The starting design is a 120-residue nanobody modelled against the ATP-binding protein of a bacterial branched-chain amino acid ABC transporter.

Target sequence: MLEVQGLTAGYGKITALTGVDLEVEEGELVAIIGANGAGKTTLLSAIAGLRPVQGGTICFRGRRIERLPSWSRVRLGLALVPEGGRVFPDLSVEKNLRLGAFTVREPKPHLELVYALFPVLQERRRQRAGTLSGGERQMLAIGRALMAGPQLLLVDEVSMGLMPKLVPEVLGTFRRLRDERRMSVLLAEQNAREALAVVDRGYVLKNGQVALSGAAAELRANEEVKRAYLGA

Starting design: EVQLVESGGGLVQPGGSLTLSCAASGFTFSDYIMAWYRQAPGKKRELVAGVISDGYAWYMDSVKGRFTISRDNAKNSVYLQMNSLRAEDTAVYYCAALLLYLLIEDPWYWGQGTLVTVSS

Predicted structure:
Amino acid sequence: MLEVQGLTAGYGKITALTGVDLEVEEGELVAIIGANGAGKTTLLSAIAGLRPVQGGTICFRGRRIERLPSWSRVRLGLALVPEGGRVFPDLSVEKNLRLGAFTVREPKPHLELVYALFPVLQERRRQRAGTLSGGERQMLAIGRALMAGPQLLLVDEVSMGLMPKLVPEVLGTFRRLRDERRMSVLLAEQNAREALAVVDRGYVLKNGQVALSGAAAELRANEEVKRAYLGA
Amino acid sequence: EVQLVESGGGLVQPGGSLTLSCAASGFTFSDYIMAWYRQAPGKKRELVAGVISDGYAWYMDSVKGRFTISRDNAKNSVYLQMNSLRAEDTAVYYCAALLLYLLIEDPWYWGQGTLVTVSS
Repeated sequence: MLEVQGLTAGYGKITALTGVDLEVEEGELVAIIGANGAGKTTLLSAIAGLRPVQGGTICFRGRRIERLPSWSRVRLGLALVPEGGRVFPDLSVEKNLRLGAFTVREPKPHLELVYALFPVLQERRRQRAGTLSGGERQMLAIGRALMAGPQLLLVDEVSMGLMPKLVPEVLGTFRRLRDERRMSVLLAEQNAREALAVVDRGYVLKNGQVALSGAAAELRANEEVKRAYLGA
Repeated sequence: EVQLVESGGGLVQPGGSLTLSCAASGFTFSDYIMAWYRQAPGKKRELVAGVISDGYAWYMDSVKGRFTISRDNAKNSVYLQMNSLRAEDTAVYYCAALLLYLLIEDPWYWGQGTLVTVSS
């Protein structure tokens, strides 16, 4: 599905990622965990085509994509949910969702999935998106990405904008997508405990490098992970 | 050296029509979503309409049915046909180029704007 090899990327002269290797298999739910500033957003942004790659390769569904523009990557089946609940605030909920389907001939099944996952979006489908709560805007941003019918969903810290009570529900949505639709998901989260509770495997990102990786259960049991990220 | 150059603004009576044009250069036009934004005096810049390279278009509710966005990829140009103009449509209109999953408030490229005044 996704293979990242030797990925180096950053901001101007600052290198935020140095030789990152990771992979996501078809139908796999994978976490990137790490502190704020570890390079998680830079990594997802580089894969999505929002940041130029300084070195290494990105293969998606058997194709090299590191030099493709971001909208071309969307057409290949890659979608990004950026942090911060970014939506078109002056458009209705329904119009925001419809824009996500610009590559899709038959958007209705995708819309039905989004409304099944987030019933509040259906209830408020005619409401202007700028009047939604922060949690509802996060759900809309996720729904918009799903409207493209992606093969791989990149998710950047969507739990950070949510009330704690909503975090298990929203992260559980990605498990449902993997189980019911065989969707592949790469989930970047600072909330390591919650993320490792839902994913198959994880990568611990520290100072722009993969410090550790393994099955979710192995990472939860790891003493370094417990001390640094799990509150032990 | 990216350039987006708007034209066609002016003074028009309520109920009248104008066509805005935007000529683009310095980037691969067909790779971008093209949009019109507007900024009325004392207001935030807001999305008016957008169009994808295959012609799929969307509009804010207040202009739907009155405004039509279109693009000509061979001429690297985007247009906004504005009909049934109202006083509240008075604004500086900006051409913009953007990526779909970025927030509209943060387009990749902007033009310098063209003024539309709707006044009797």

The structures and the effect of every edit come from computational prediction, not measurement. Residues are numbered sequentially along each chain, not by an antibody scheme.

The binder lays a largely hydrophobic CDR3 across the target. Its Leu100 rests on target Leu99 and Phe102, while its Tyr101 lies against target Leu50, Val74 and Leu80 and hydrogen-bonds to the Ala48 backbone. Binder Leu102, Leu103, Ile104 and Glu105 meet target Leu50, Arg86, Phe88 and Pro89, respectively. In CDR1, Asp31 touches target Trp71, and in CDR2, Ile52 and Trp58 together cover target Leu91, Leu99 and Phe102. Framework Asp61 forms a salt bridge with target Lys95.

The first design combines p.Leu100Asn, p.Tyr101Arg and p.Leu103Pro in CDR3, and the predicted change in binding is a decrease. The model cannot place this binder reliably, so its new contacts are unknown. Polar groups replace side chains that lie on hydrophobic target surface, and proline constrains the loop where it meets target Arg86. Any of these could be responsible.

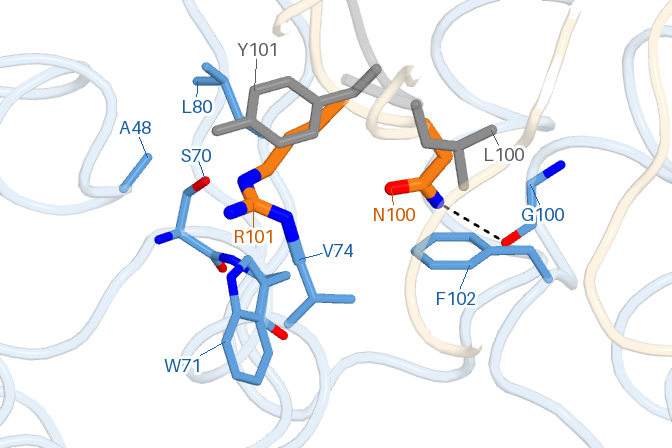
The edits p.Tyr101Arg and p.Leu100Asn near target Ala48, Val74, Leu80 and Phe102, with old side chains gray, new ones orange and target residues blue. Here and below, any dashes link polar atoms that lie close in one sampled model; some don't hold up in repeat predictions, and the text doesn't count them.

After p.Leu100Val alone, binding is tentatively predicted to be unchanged. The shorter valine keeps the contact with target Phe102 but no longer reaches target Leu99, which suggests that this reach is dispensable. The working design, meaning the best so far, remains the starting one.

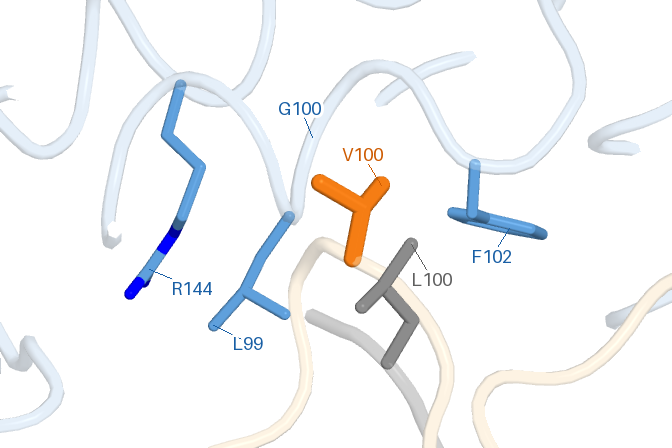
The edit p.Leu100Val beside target Leu99, Gly100 and Phe102.

With p.Tyr101Glu, modelled binding moves downward from the working design. No dependable pose emerges to compare with the tyrosine's contacts. A likely explanation is that a carboxylate is costly to bury among target Leu50, Val74 and Leu80, so tyrosine stays.

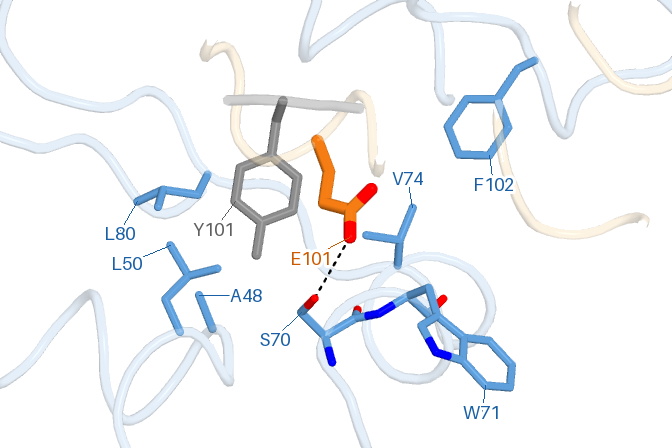
The edit p.Tyr101Glu with target Ala48, Leu50, Val74 and Leu80.

For p.Asp31Glu in CDR1, the predicted change in binding is essentially none. The longer acid lies against target Arg75 instead of Trp71, apparently an even trade, and the edit is not carried forward.

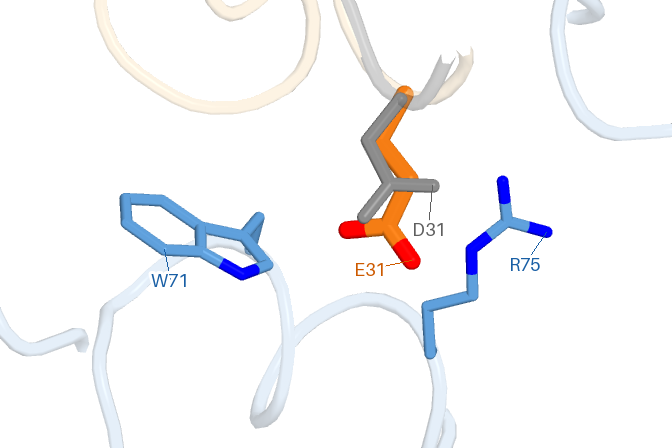
The edit p.Asp31Glu near target Trp71 and Arg75, with the old binder laid onto the new pose.

After p.Ile52Leu in CDR2 with p.Tyr101Arg and p.Trp108Met in CDR3, binding is provisionally predicted to be reduced. Beforehand, binder Ile52 sits on target Phe102 and binder Trp108 only grazes target Leu50; afterwards, the pose is too uncertain to read. A charge at binder position 101 is again a suspect, though its effect is not isolated. All three edits are dropped.

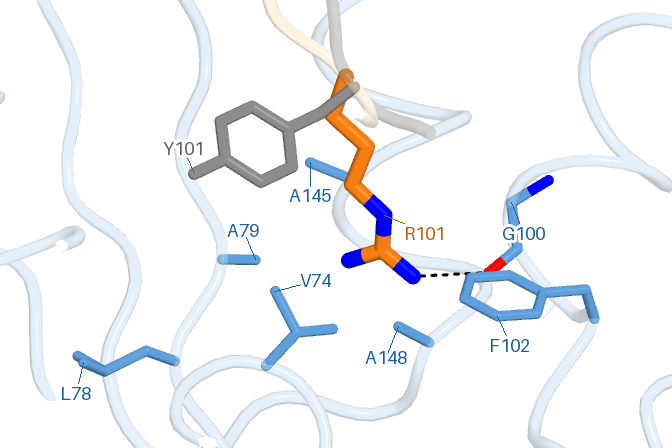
The edit p.Tyr101Arg with target Val74, Leu78, Ala79 and Phe102.

With p.Asp31Glu, p.Tyr56Asn and p.Leu100Phe, one in each CDR, the model moves binding neither up nor down. Binder Glu31 stays on target Trp71, and Asn56 gives up the tyrosine's faint touch on target Arg98. Binder Phe100 keeps target Leu99 but loses Phe102, while binder Leu103 gains target Arg144. Gains and losses may cancel, and the working design stands.

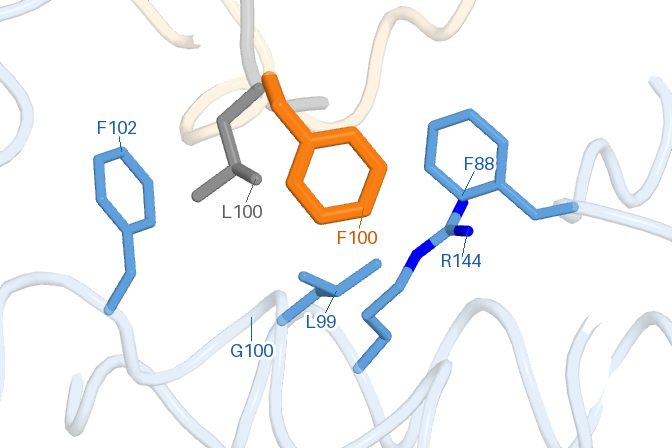
The edit p.Leu100Phe among target Phe88, Leu99, Phe102 and Arg144.

For p.Ile104Pro in CDR3, the prediction is no appreciable change in binding. Proline rests on target Phe88 as isoleucine does, so a compact nonpolar ring seems an adequate substitute in this pose. Isoleucine is retained.

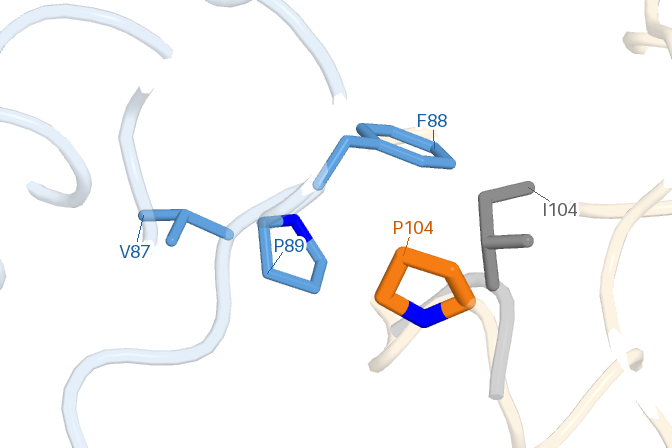
The edit p.Ile104Pro beside target Val87, Phe88 and Pro89.

After p.Ser53Ile in CDR2 with p.Tyr101Pro and p.Glu105Asp in CDR3, binding is tentatively predicted to improve, and this becomes the working design. The pose shifts. Binder Pro101 keeps target Leu50 and Leu80 but loses Val74 and the hydrogen bond to Ala48, suggesting that nonpolar contact matters more here than that bond. Binder Asp105 retains target Pro89, adds Phe88 and makes a backbone-to-backbone hydrogen bond with Val87, despite the like charge of target Asp90 nearby.

Binder Ile53, like the serine, has no stable partner in this model. Elsewhere, binder Ser30 gains target Trp71, binder Leu99 gains target Leu50, and binder Leu103 forms a backbone hydrogen bond to target Arg144. The benefit may come from reseating the loop as a whole, and no single edit can be credited.

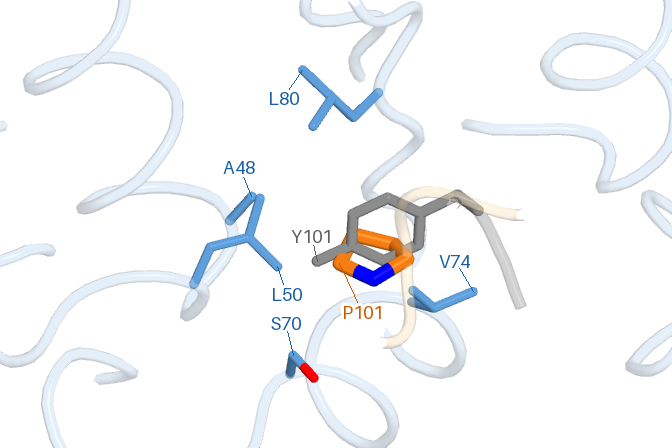
The edit p.Tyr101Pro with target Ala48, Leu50, Ser70 and Leu80.

For p.Tyr59Trp in CDR2 with p.Ile104Val, the computed change in binding is an increase, and both are carried forward. Either ring at binder position 59 merely brushes target Lys95. Binder position 104, on target Arg86 since the pose shifted, stays there. The differences lie elsewhere: binder Trp58 gains target Phe88 and binder Met60 gains target Asp90, while binder Ser30 leaves target Trp71. The benefit may therefore be indirect.

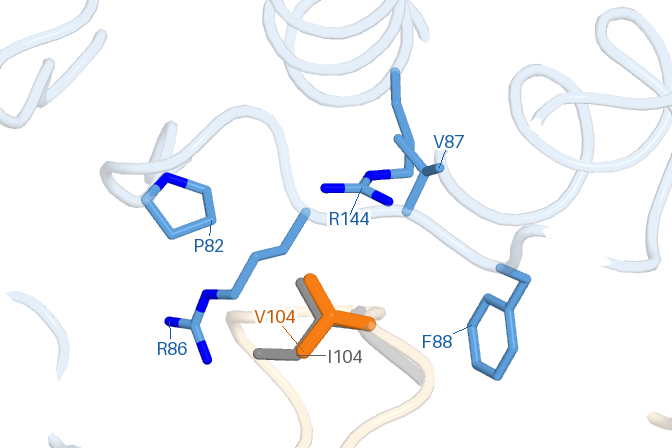
The edit p.Ile104Val near target Pro82, Arg86, Val87 and Phe88.

After p.Leu99Tyr and p.Val104Leu in CDR3, binding is provisionally predicted to fall. Binder Tyr99 leaves target Leu50 for Ser70 and Trp71, hydrogen-bonding to the latter's backbone, and binder Leu104 moves from target Arg86 to Pro82. The pose shifts, giving binder Asp105 a salt bridge with target Arg86 and setting binder Trp108 on target Leu50.

Contacts present in the working design are lost, however: binder Asp31's hydrogen bond to the target Ser70 backbone, binder Ile53 on target Trp71, and binder Leu47 on target Phe88. The bulkier pair may push the binder out of a better fit, and neither edit is kept.

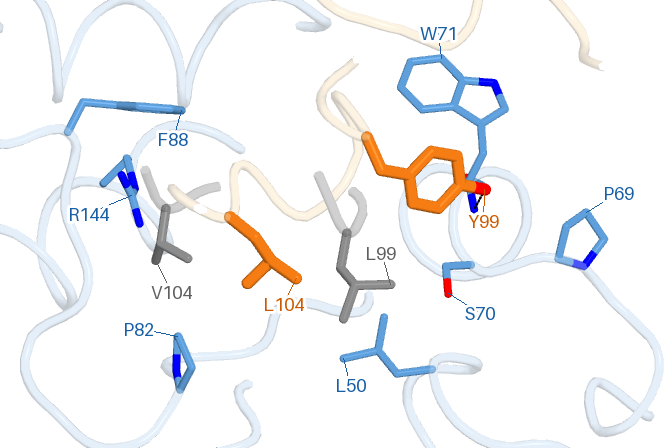
The edits p.Val104Leu and p.Leu99Tyr with target Leu50, Ser70, Trp71 and Pro82.

With p.Trp108Glu in CDR3, modelled binding moves upward, and the edit joins the working design. Neither side chain holds a lasting contact with the target, so the contacts do not explain the gain.

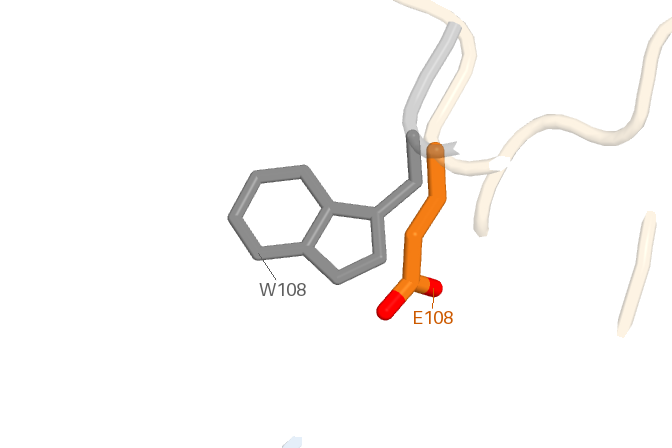
The edit p.Trp108Glu, with no target residue close enough to be drawn.

For p.Val104Tyr, the predicted change in binding is an increase. Valine meets only target Arg86, whereas tyrosine also covers Pro82 and Val87. The broad ring plausibly fills more of this loop surface while keeping the arginine contact. This gain belongs to a single edit, which is carried forward.

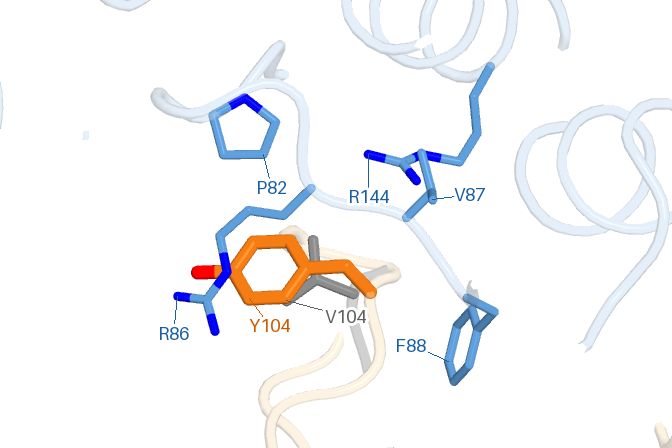
The edit p.Val104Tyr beside target Pro82, Arg86 and Val87.

For p.Asp31Gly, the computed change in binding is a large decrease. The hydrogen bond to the target Ser70 backbone disappears, and glycine only skims target Trp71. Binder Pro101 also loses target Ser70, which suggests that the aspartate steadies more than its own loop. Glycine's flexibility may add to the cost, and aspartate stays.

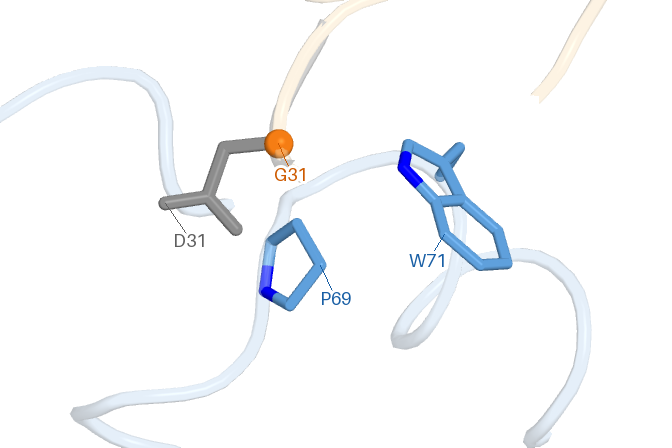
The edit p.Asp31Gly near target Pro69 and Trp71, with the old binder laid onto the new pose.

After p.Asp31Val, p.Tyr56Ile and p.Trp59Tyr, binding is expected to be greatly reduced. Binder Val31 touches target Trp71 but lacks the hydrogen bond to Ser70. In the working design, binder Tyr56 hydrogen-bonds to the target Arg98 backbone and lies on target Leu99 and Phe102; isoleucine keeps none of this. Binder position 59 remains peripheral, and binder Ile53 loses target Trp71. The losses at positions 31 and 56 are plausible causes but cannot be separated, and the design is set aside.

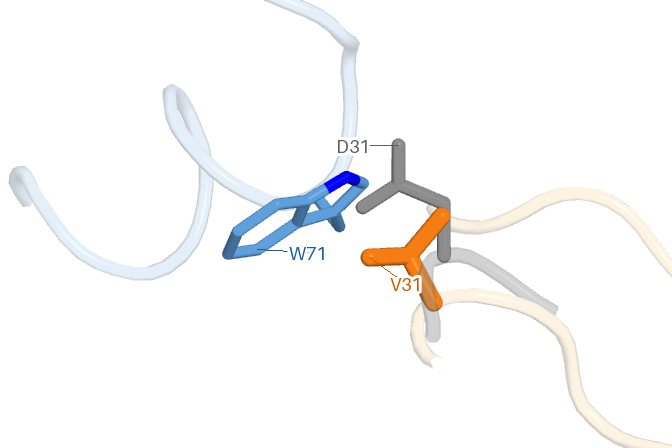
The edit p.Asp31Val beside target Trp71, with the old binder laid onto the new pose.

With p.Leu99Met, p.Leu100Phe and p.Leu103Arg, modelled binding moves sharply downward. Binder Met99 hardly reaches target Leu50, and binder Phe100 keeps target Phe102 but loses Trp71. Binder Arg103 gives up the leucine's contacts with target Phe102 and Arg144, backbone hydrogen bond included, and brings a positive charge close to target Arg86. Despite some new contacts elsewhere, binder Asp31 and Pro101 both lose target Ser70. Repulsion and disturbed packing probably contribute, and the edits are not kept.

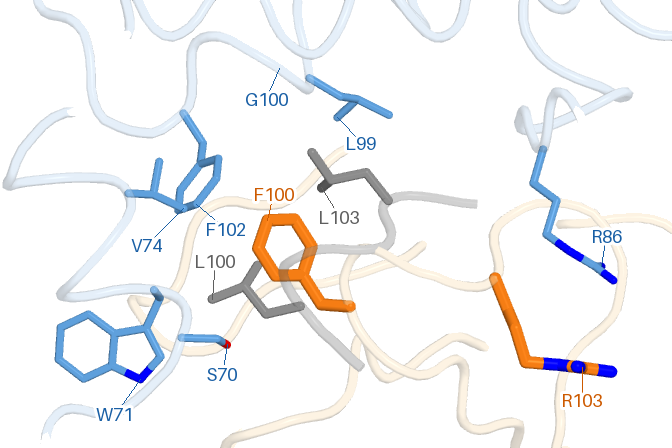
The edits p.Leu100Phe and p.Leu103Arg with target Trp71, Arg86, Leu99 and Phe102.

The best-ranked design in the series carries p.Ser53Ile, p.Tyr59Trp, p.Tyr101Pro, p.Ile104Tyr, p.Glu105Asp and p.Trp108Glu. It is predicted to bind far better than the start, with a confidently modelled interface.

Final design: EVQLVESGGGLVQPGGSLTLSCAASGFTFSDYIMAWYRQAPGKKRELVAGVIIDGYAWWMDSVKGRFTISRDNAKNSVYLQMNSLRAEDTAVYYCAALLLPLLYDDPEYWGQGTLVTVSS

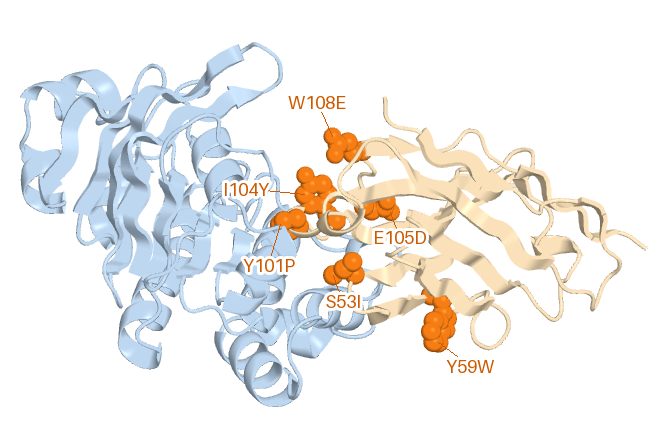
The whole final complex, with the target pale blue, the binder pale orange and the side chains that differ from the start as orange spheres.

Against this target, the predictions favor a nonpolar CDR3 core, with leucines at binder positions 98, 99, 100, 102 and 103 and proline at 101, spread over target Leu50, Trp71, Pro82, Phe88 and Phe102. They prefer tyrosine to valine at binder position 104, against target Pro82, Arg86 and Val87. Backbone hydrogen bonds tie binder Leu103 to target Arg144 and binder Asp105 to target Val87. In CDR2, Ile52, Ile53, Tyr56 and Trp58 extend the hydrophobic cover.

Around that core, the favored design places acids. Binder Asp31, bonded to the target Ser70 backbone, has direct support from a single edit, as does Glu108, which has no target partner. Binder Asp54, Asp61 and Asp106 pair with target Arg75, Lys95 and Arg86, respectively, though no edit tests them. The predictions disfavor a charge at binder position 101 and glycine at 31. On the weaker evidence of combined edits, they also discourage valine at 31, losing Tyr56 once it is engaged, replacing the binder's Leu99, and putting a positive charge at 103 beside target Arg86.